Tuning a nanobody against a MarR family regulator

The target was a MarR family transcriptional regulator from Neptuniibacter.

Target sequence: MDQRLFFLLNMARHKVFHSVDAEAESRLGIPVTQVAALLFVAKQSGCLQKELGHALGLNKPAVSGLVGRMEKAGLIRKQQSAADGRGCNLFLDAKGEEVLPKIPTLLDELNSRLSEGFGQSELEVICRFLNTTISRF

Starting nanobody: QVQLVESGGGLVQVGGSLRLSCVVSGSISSDNLYGWYRQAPGKRREMVADILFDDLRIYAGSVKGRFTISRDNAKKTSYLQMNNVKPEDTGVYYCRLLWTPRYWGQGTQVTVSS

Computed backbone of the complex, before any changes:
């Protein structure tokens, strides 16, 4: 059993991310980046594309490509800003509204799998370790 | 220790209203994300409503327009207002703190009678 905490954290993050992405593709038909974008647009209806890019940590070409693919898929729509002719506001579209209700439950099921095989006191220790690590660095 | 207790269930006439409550106790965040689920006899547990950050509310299609989810962060409580109830709303209702490692509670029974 590996006990090197830095390597364990990195490998765990990597494996969890790949699993979440695979489940998103399989069950929702979209990659995890599009899931994140849908949640942001749902929360910030009418947001600018650059705001989405900042939220997701994507540069301009990456967020532009993402938005284009999502628009073509019917997940989001652009609307020309009446106040700012330079930018477009992003909104959920019909497919996005269909997919959105499935997202919180999918993520909850995946999070529940992380806890399988551990008792509540063990999970409390694990959560304390992770939160302490986040606050320490 | 964190616990979730659902309450407010009971018998309600078709077309009537009922308000369910979910009280969280123990050491938790003040900014909880809640999900309500229900399970009819012989059926799988299904999502009913979620309330996420900034009061983003998401509903199953079968209850949209009839049910309203809300929360009171100070009381660590979520509410499910059920209006214009139908026979298919009969079942045991559960709440969850979304995206946390948590077990299901006992739930609260809702029975819709004609």
């Amino acid at each position: 059993m590996d006990q090197r905490l830095f390597f364990l954290l990195n490998m765990a993050r990597h494996k969890v991310f790949h699993s979440v992405d695979a489940e998103a593709e399989s069950r929702l038909g979209i990659p995890v980046t599009q899931v994140a974008a849908l949640l942001f647009v749902a929360k910030q209806s009418g947001c600018l594309q650059k705001e989405l890019g900042h939220a997701l940590g994507l540069n301009k070409p990456a967020v532009s490509g993402l938005v284009g693919r999502m628009e073509k898929a019917g997940l989001i729509r652009k609307q020309q800003s009446a106040a700012d002719g330079r930018g477009c506001n992003l909104f959920l579209d019909a497919k996005g509204e269909e997919v959105l209700p499935k997202i919180p439950t999918l993520l909850d099921e995946l999070n529940s799998r992380l806890s399988e095989g551990f008792g509540q006191s063990e999970l409390e220790v694990i959560c304390r370790f992770l939160n302490t690590t986040i606050s320490r660095f | 220790q964190v616990q979730l207790v659902e309450s407010g269930g009971g018998l309600v006439q078709v077309g009537g209203s009922l308000r369910l409550s979910c009280v969280v106790s123990g050491s938790i965040s003040s900014d909880n994300l809640y999900g309500w689920y229900r399970q009819a006899p012989g059926k799988r547990r299904e999502m009913v409503a979620d309330i996420l950050f900034d009061d983003l509310r998401i509903y199953a299609g079968s209850v949209k327009g009839r049910f309203t989810i809300s929360r009171d962060n100070a009381k660590k409580t979520s509410y499910l207002q059920m209006n214009n109830v139908k026979p298919e709303d009969t079942g045991v209702y559960y709440c969850r703190l979304l995206w946390t490692p948590r077990y299901w509670g006992q739930g609260t029974q809702v029975t819709v009678s004609s």

The structures and binding effects described here, however plausible, were computed and not measured.

The first trial, W99L (numbering runs sequentially along each chain), came out worse than the starting design in predicted binding. Trp99, in the nanobody's CDR3 loop, had rested against target Pro104, Leu107 and Asp108 and hydrogen-bonded to the Pro104 backbone. The variant could not be placed reliably, perhaps because leucine lacks the broad aromatic surface.

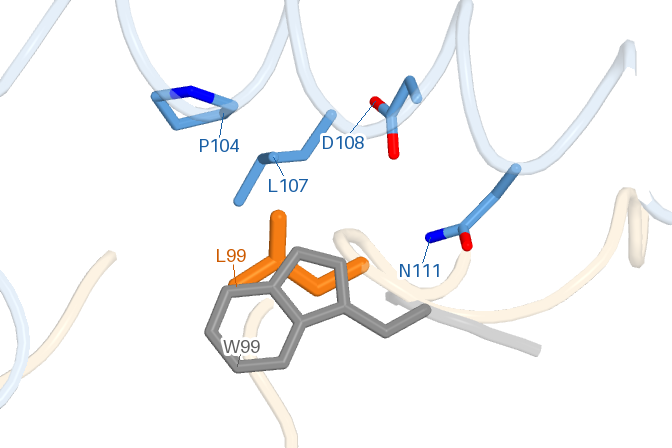
W99L beside target Pro104, Leu107, Asp108 and Asn111, with the old side chain gray, the new one orange and target residues blue. Each close-up shows one of several predicted models, with close polar atoms joined by dashes; the text follows the consensus of the predictions, so the two can differ.

With L98Y, also in CDR3, the prediction was that the nanobody bound less well. Leu98 had leaned on target Asp108, and no dependable binding pose emerged with tyrosine. A rigid ring may have been hard to fit there.

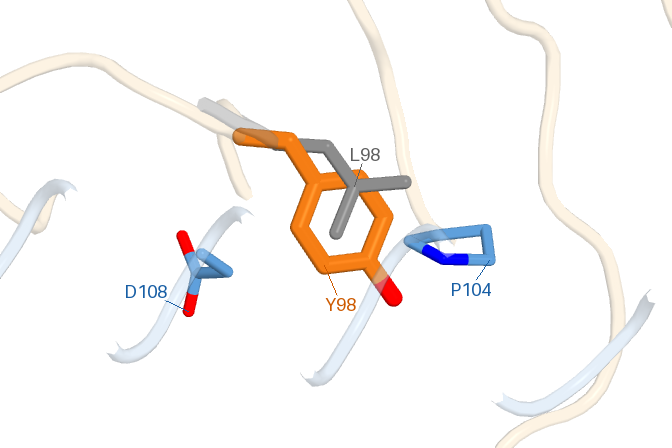
L98Y with target Pro104 and Asp108.

Under R96Y, the modelled interface became weaker. Arg96 in CDR3 had formed a salt bridge with target Asp108. The variant's placement was uncertain, but neutral tyrosine cannot make that charge pair, which probably explains the loss.

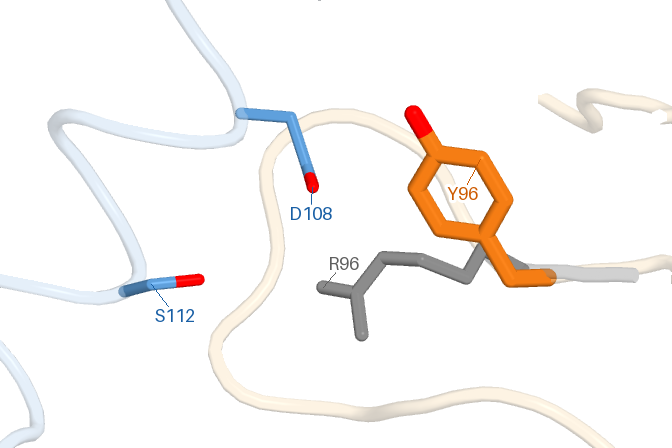
R96Y with target Asp108 and Ser112.

The L56M variant looked like a poorer binder in the predictions. Leu56, in CDR2, had sat against target Ala42. Methionine is also hydrophobic but gave no trustworthy pose, hinting that leucine's branched shape mattered.

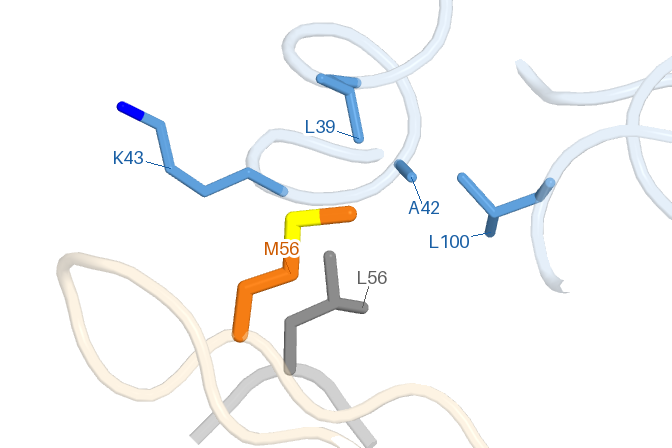
L56M with target Leu39, Ala42, Lys43 and Leu100.

L56N, set against the same starting design, was computed to be worse. Again the pose was unresolved, and a polar amide was presumably a poor replacement for leucine beside the methyl group of target Ala42. The original sequence remained the working design.

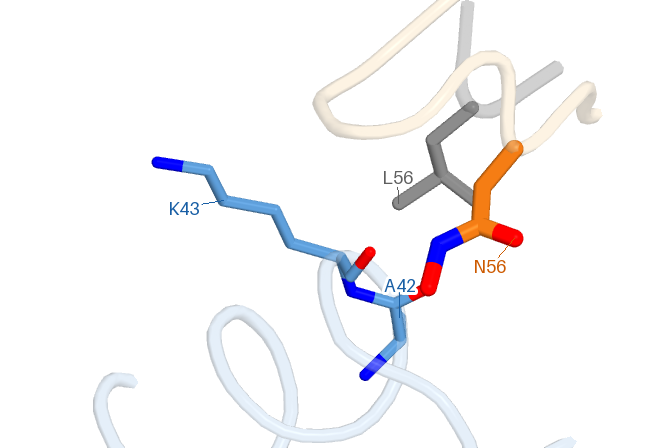
L56N with target Ala42 and Lys43.

As for L98R, it was predicted to bind the target better. Where Leu98 had only touched target Asp108, arginine added a salt bridge to it and a hydrogen bond to the target's Pro104 backbone. The nanobody shifted, bringing its Phe53 against target Leu39 and taking its Trp99 off target Pro104. A flexible, positive side chain apparently suited this acidic spot better than leucine or tyrosine, and L98R was carried forward.

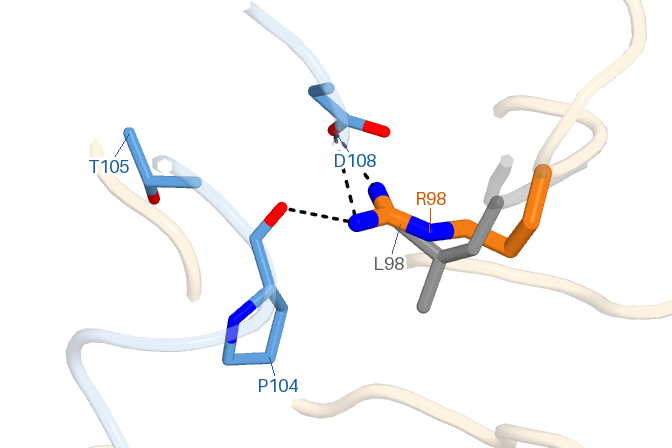
L98R with target Pro104, Thr105 and Asp108.

Under Y103T, the predicted interface became neither stronger nor weaker. Tyr103, at the end of CDR3, had touched and hydrogen-bonded to target Gln120, whereas threonine made no lasting contact. That interaction therefore seemed dispensable, though the working design kept its tyrosine.

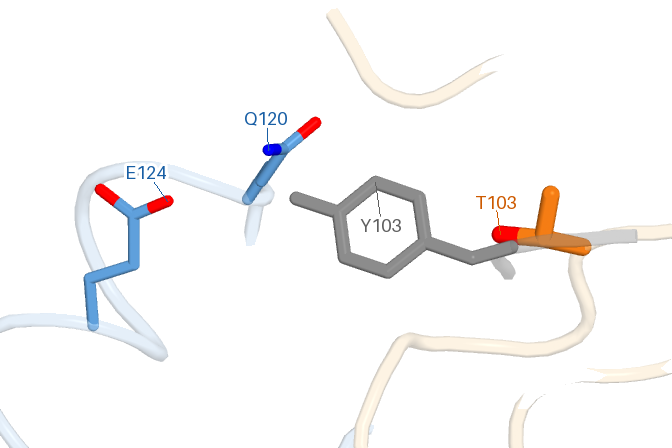
Y103T with target Gln120 and Glu124.

As modelled, P101R looked like a better binder than the working design. Pro101 in CDR3 had lain against target Ser115, while arginine hydrogen-bonded to the backbone of target Phe118, in a loop. Nanobody Leu52 also settled onto target Pro104 and Leu107. Arginine's reach and ability to donate hydrogen bonds may have helped, and the substitution was kept.

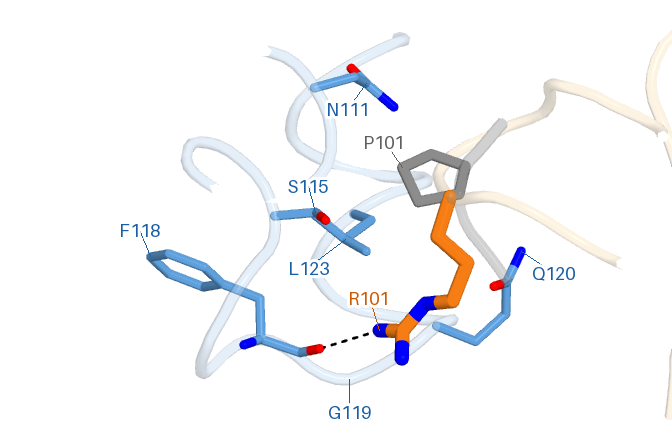
P101R with target Asn111, Ser115, Phe118, Gly119, Gln120 and Leu123.

T100E/Y103S came out far worse than the working design in predicted binding. Both original CDR3 residues had hydrogen-bonded to target Gln120, and Thr100 had also contacted target Leu123 and Glu124. No reliable pose was found. Repulsion between the new glutamate and target Glu124 is a plausible cause, especially as position 103 had tolerated threonine, but neither substitution was tested alone.

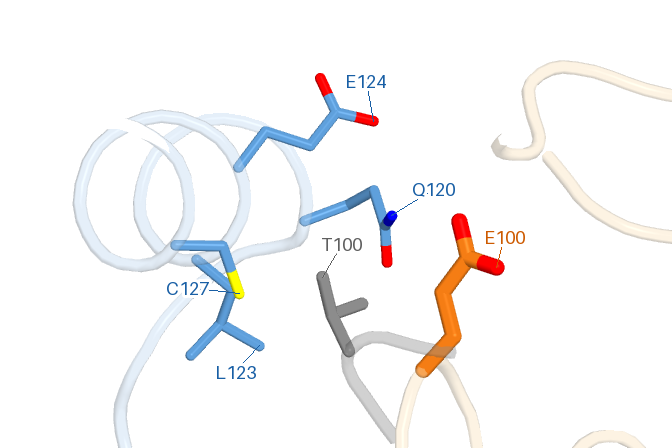
T100E, laid onto the earlier design's pose, with target Gln120, Leu123, Glu124 and Cys127.

With D55T, the nanobody was expected to bind far less well. Asp55 in CDR2 had only grazed target Lys43, and threonine only grazed target Ala42. The whole pose moved, however, and nanobody Met47 lost contact with target Pro101, as did nanobody Asp50 and Leu52 with target Pro104. The residue's own contacts did not explain so large an effect.

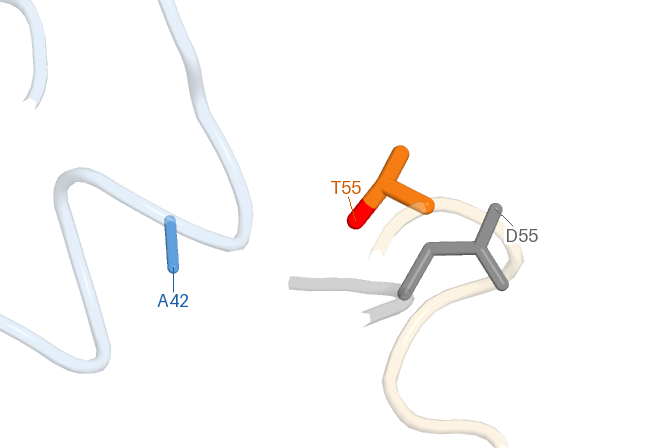
D55T near target Ala42, with the old binder laid onto the new pose.

Under T100F, the computed interface stayed about as strong. Phenylalanine gave up threonine's hydrogen bond to target Gln120 and spread across target Gln120, Leu123, Glu124 and Cys127. The broader contact may simply have offset the lost bond, and Thr100 stayed.

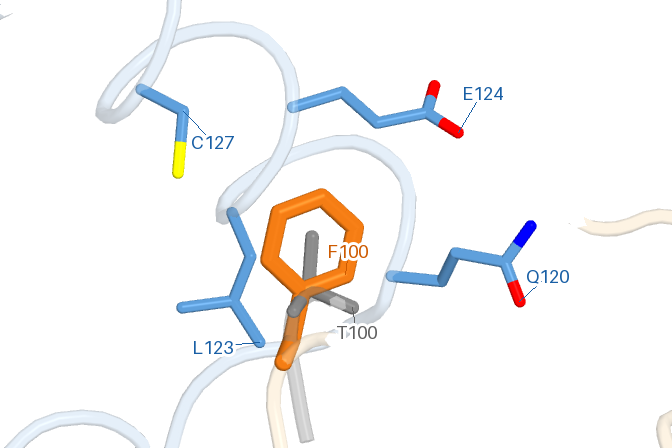
T100F with target Gln120, Leu123, Glu124 and Cys127.

The I58N/Y59N variant looked like a far worse binder in the predictions. In CDR2, Ile58 had covered a nonpolar patch of target Leu100, Pro101 and Pro104, while Tyr59 had only brushed target Pro101. The variant had no convincing pose. Putting a polar amide against that patch was a likely cost, although losing Tyr59 may also have contributed.

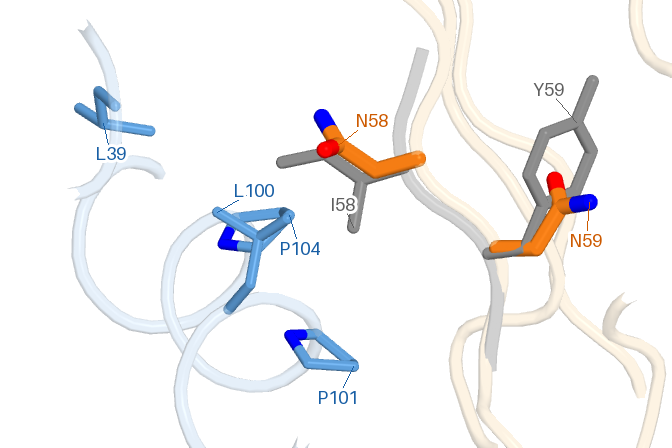
I58N/Y59N, laid onto the earlier design's pose, with target Leu39, Leu100, Pro101 and Pro104.

L52M/W99Y, compared with the working design, was better in predicted binding. In CDR2, Leu52 had contacted target Pro104 and Leu107, and methionine retained only Pro104. Trp99 had by then been resting on target Glu124, and tyrosine hydrogen-bonded to it instead, a natural pairing of hydroxyl and carboxylate. Framework Tyr37 also gained a hydrogen bond to target Thr105. Both substitutions were kept, with their separate contributions unknown.

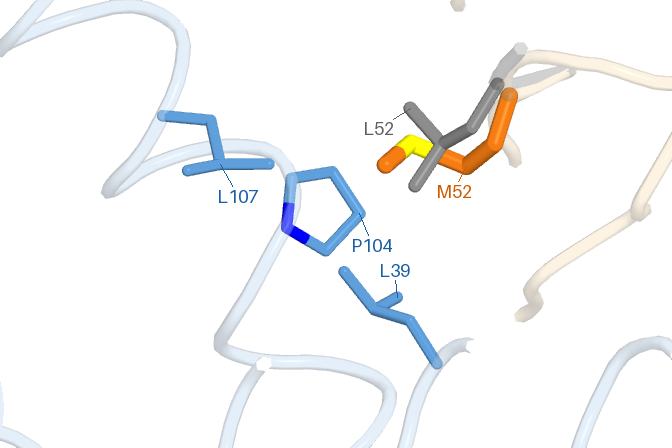
L52M with target Leu39, Pro104 and Leu107.

For L33N, the upshot was tighter predicted binding. Neither leucine nor asparagine at this CDR1 position held a steady contact with the target, so the effect was presumably indirect. Nanobody Met52 moved from target Pro104 to Leu39, Tyr99 reached target Leu107, and the nanobody's Asp50 no longer sat close to the like charge of target Asp108. Easing that repulsion may have helped, and L33N joined the working design.

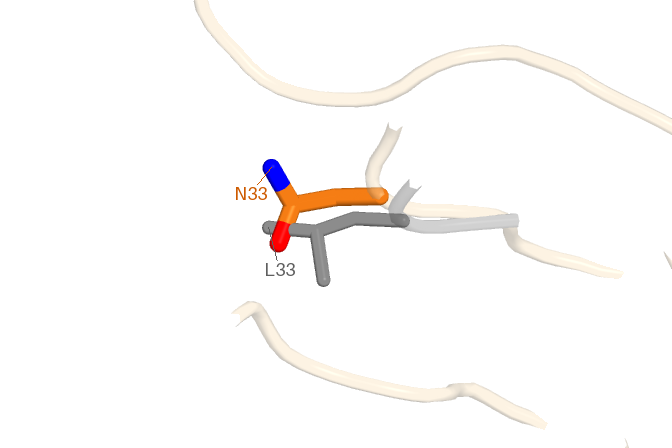
L33N, with no target residue close enough to be drawn.

Under D54R/Y99N, the modelled interface weakened. The backbone of Asp54 in CDR2 had hydrogen-bonded to target Lys43, while arginine found no stable partner. Tyr99 had lain across target Leu107, Asp108 and Asn111, whereas asparagine scarcely reached target Asn111 and Cys127. Losing the ring, placing a positive charge near a lysine, or both could have been responsible.

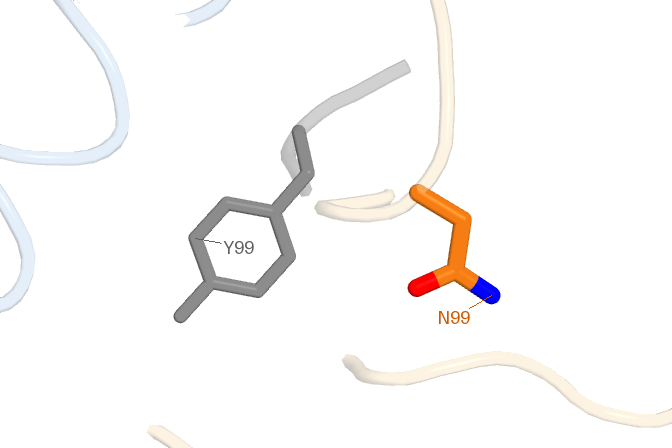
Y99N, with the old binder laid onto the new pose and no target residue close enough to be drawn.

The R101Y/Y103A variant looked like a stronger binder by prediction. Arg101 had by this stage formed a salt bridge with target Glu124; tyrosine hydrogen-bonded to that glutamate and also lay against target Gln120. Tyr103 had only skimmed Gln120, and alanine made no steady contact. Nanobody Ser27 and Thr100 now engaged the same glutamine, and nanobody Arg102 hydrogen-bonded to the target's Phe118 backbone. The pair may have let CDR3 settle more snugly, and both were kept.

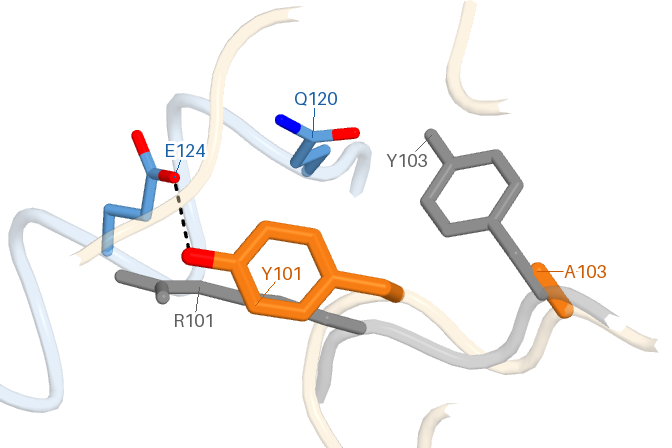
R101Y/Y103A with target Gln120 and Glu124.

The best design overall thus carried L33N/L52M/L98R/W99Y/R101Y/Y103A. It had a confidently modelled interface and was predicted to bind far better than the starting nanobody.

Final sequence: QVQLVESGGGLVQVGGSLRLSCVVSGSISSDNNYGWYRQAPGKRREMVADIMFDDLRIYAGSVKGRFTISRDNAKKTSYLQMNNVKPEDTGVYYCRLRYTYRAWGQGTQVTVSS

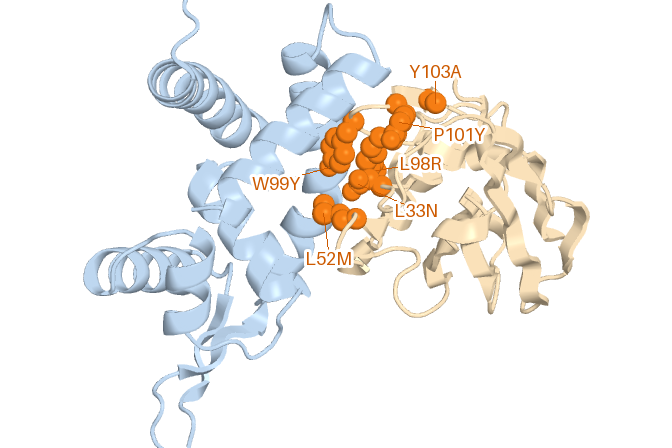
The final complex, with the target pale blue, the nanobody pale orange and side chains that differ from the start as orange spheres.

Against this target, the predictions favored arginines at nanobody positions 96 and 98, both paired with target Asp108, and an aromatic ring at 99 beside target Leu107 and Asn111. They favored branched hydrophobic residues in CDR2, with Leu56 against target Ala42 and, judging from a paired substitution, Ile58 over target Leu100, Pro101 and Pro104. Nanobody position 101 did best with a long hydrogen-bond donor able to reach target Phe118 or Glu124, and position 33 preferred asparagine to leucine. Position 100 accepted threonine or phenylalanine, and 103 did not need a ring.

The predictions argued against tyrosine at 96 or 98, methionine or asparagine at 56, leucine at 99, and threonine in place of Asp55. More tentatively, because they came in pairs, they also discouraged asparagine at 58 or 99 and charges that matched their target neighbors, namely glutamate at 100 near Glu124 and arginine at 54 near Lys43.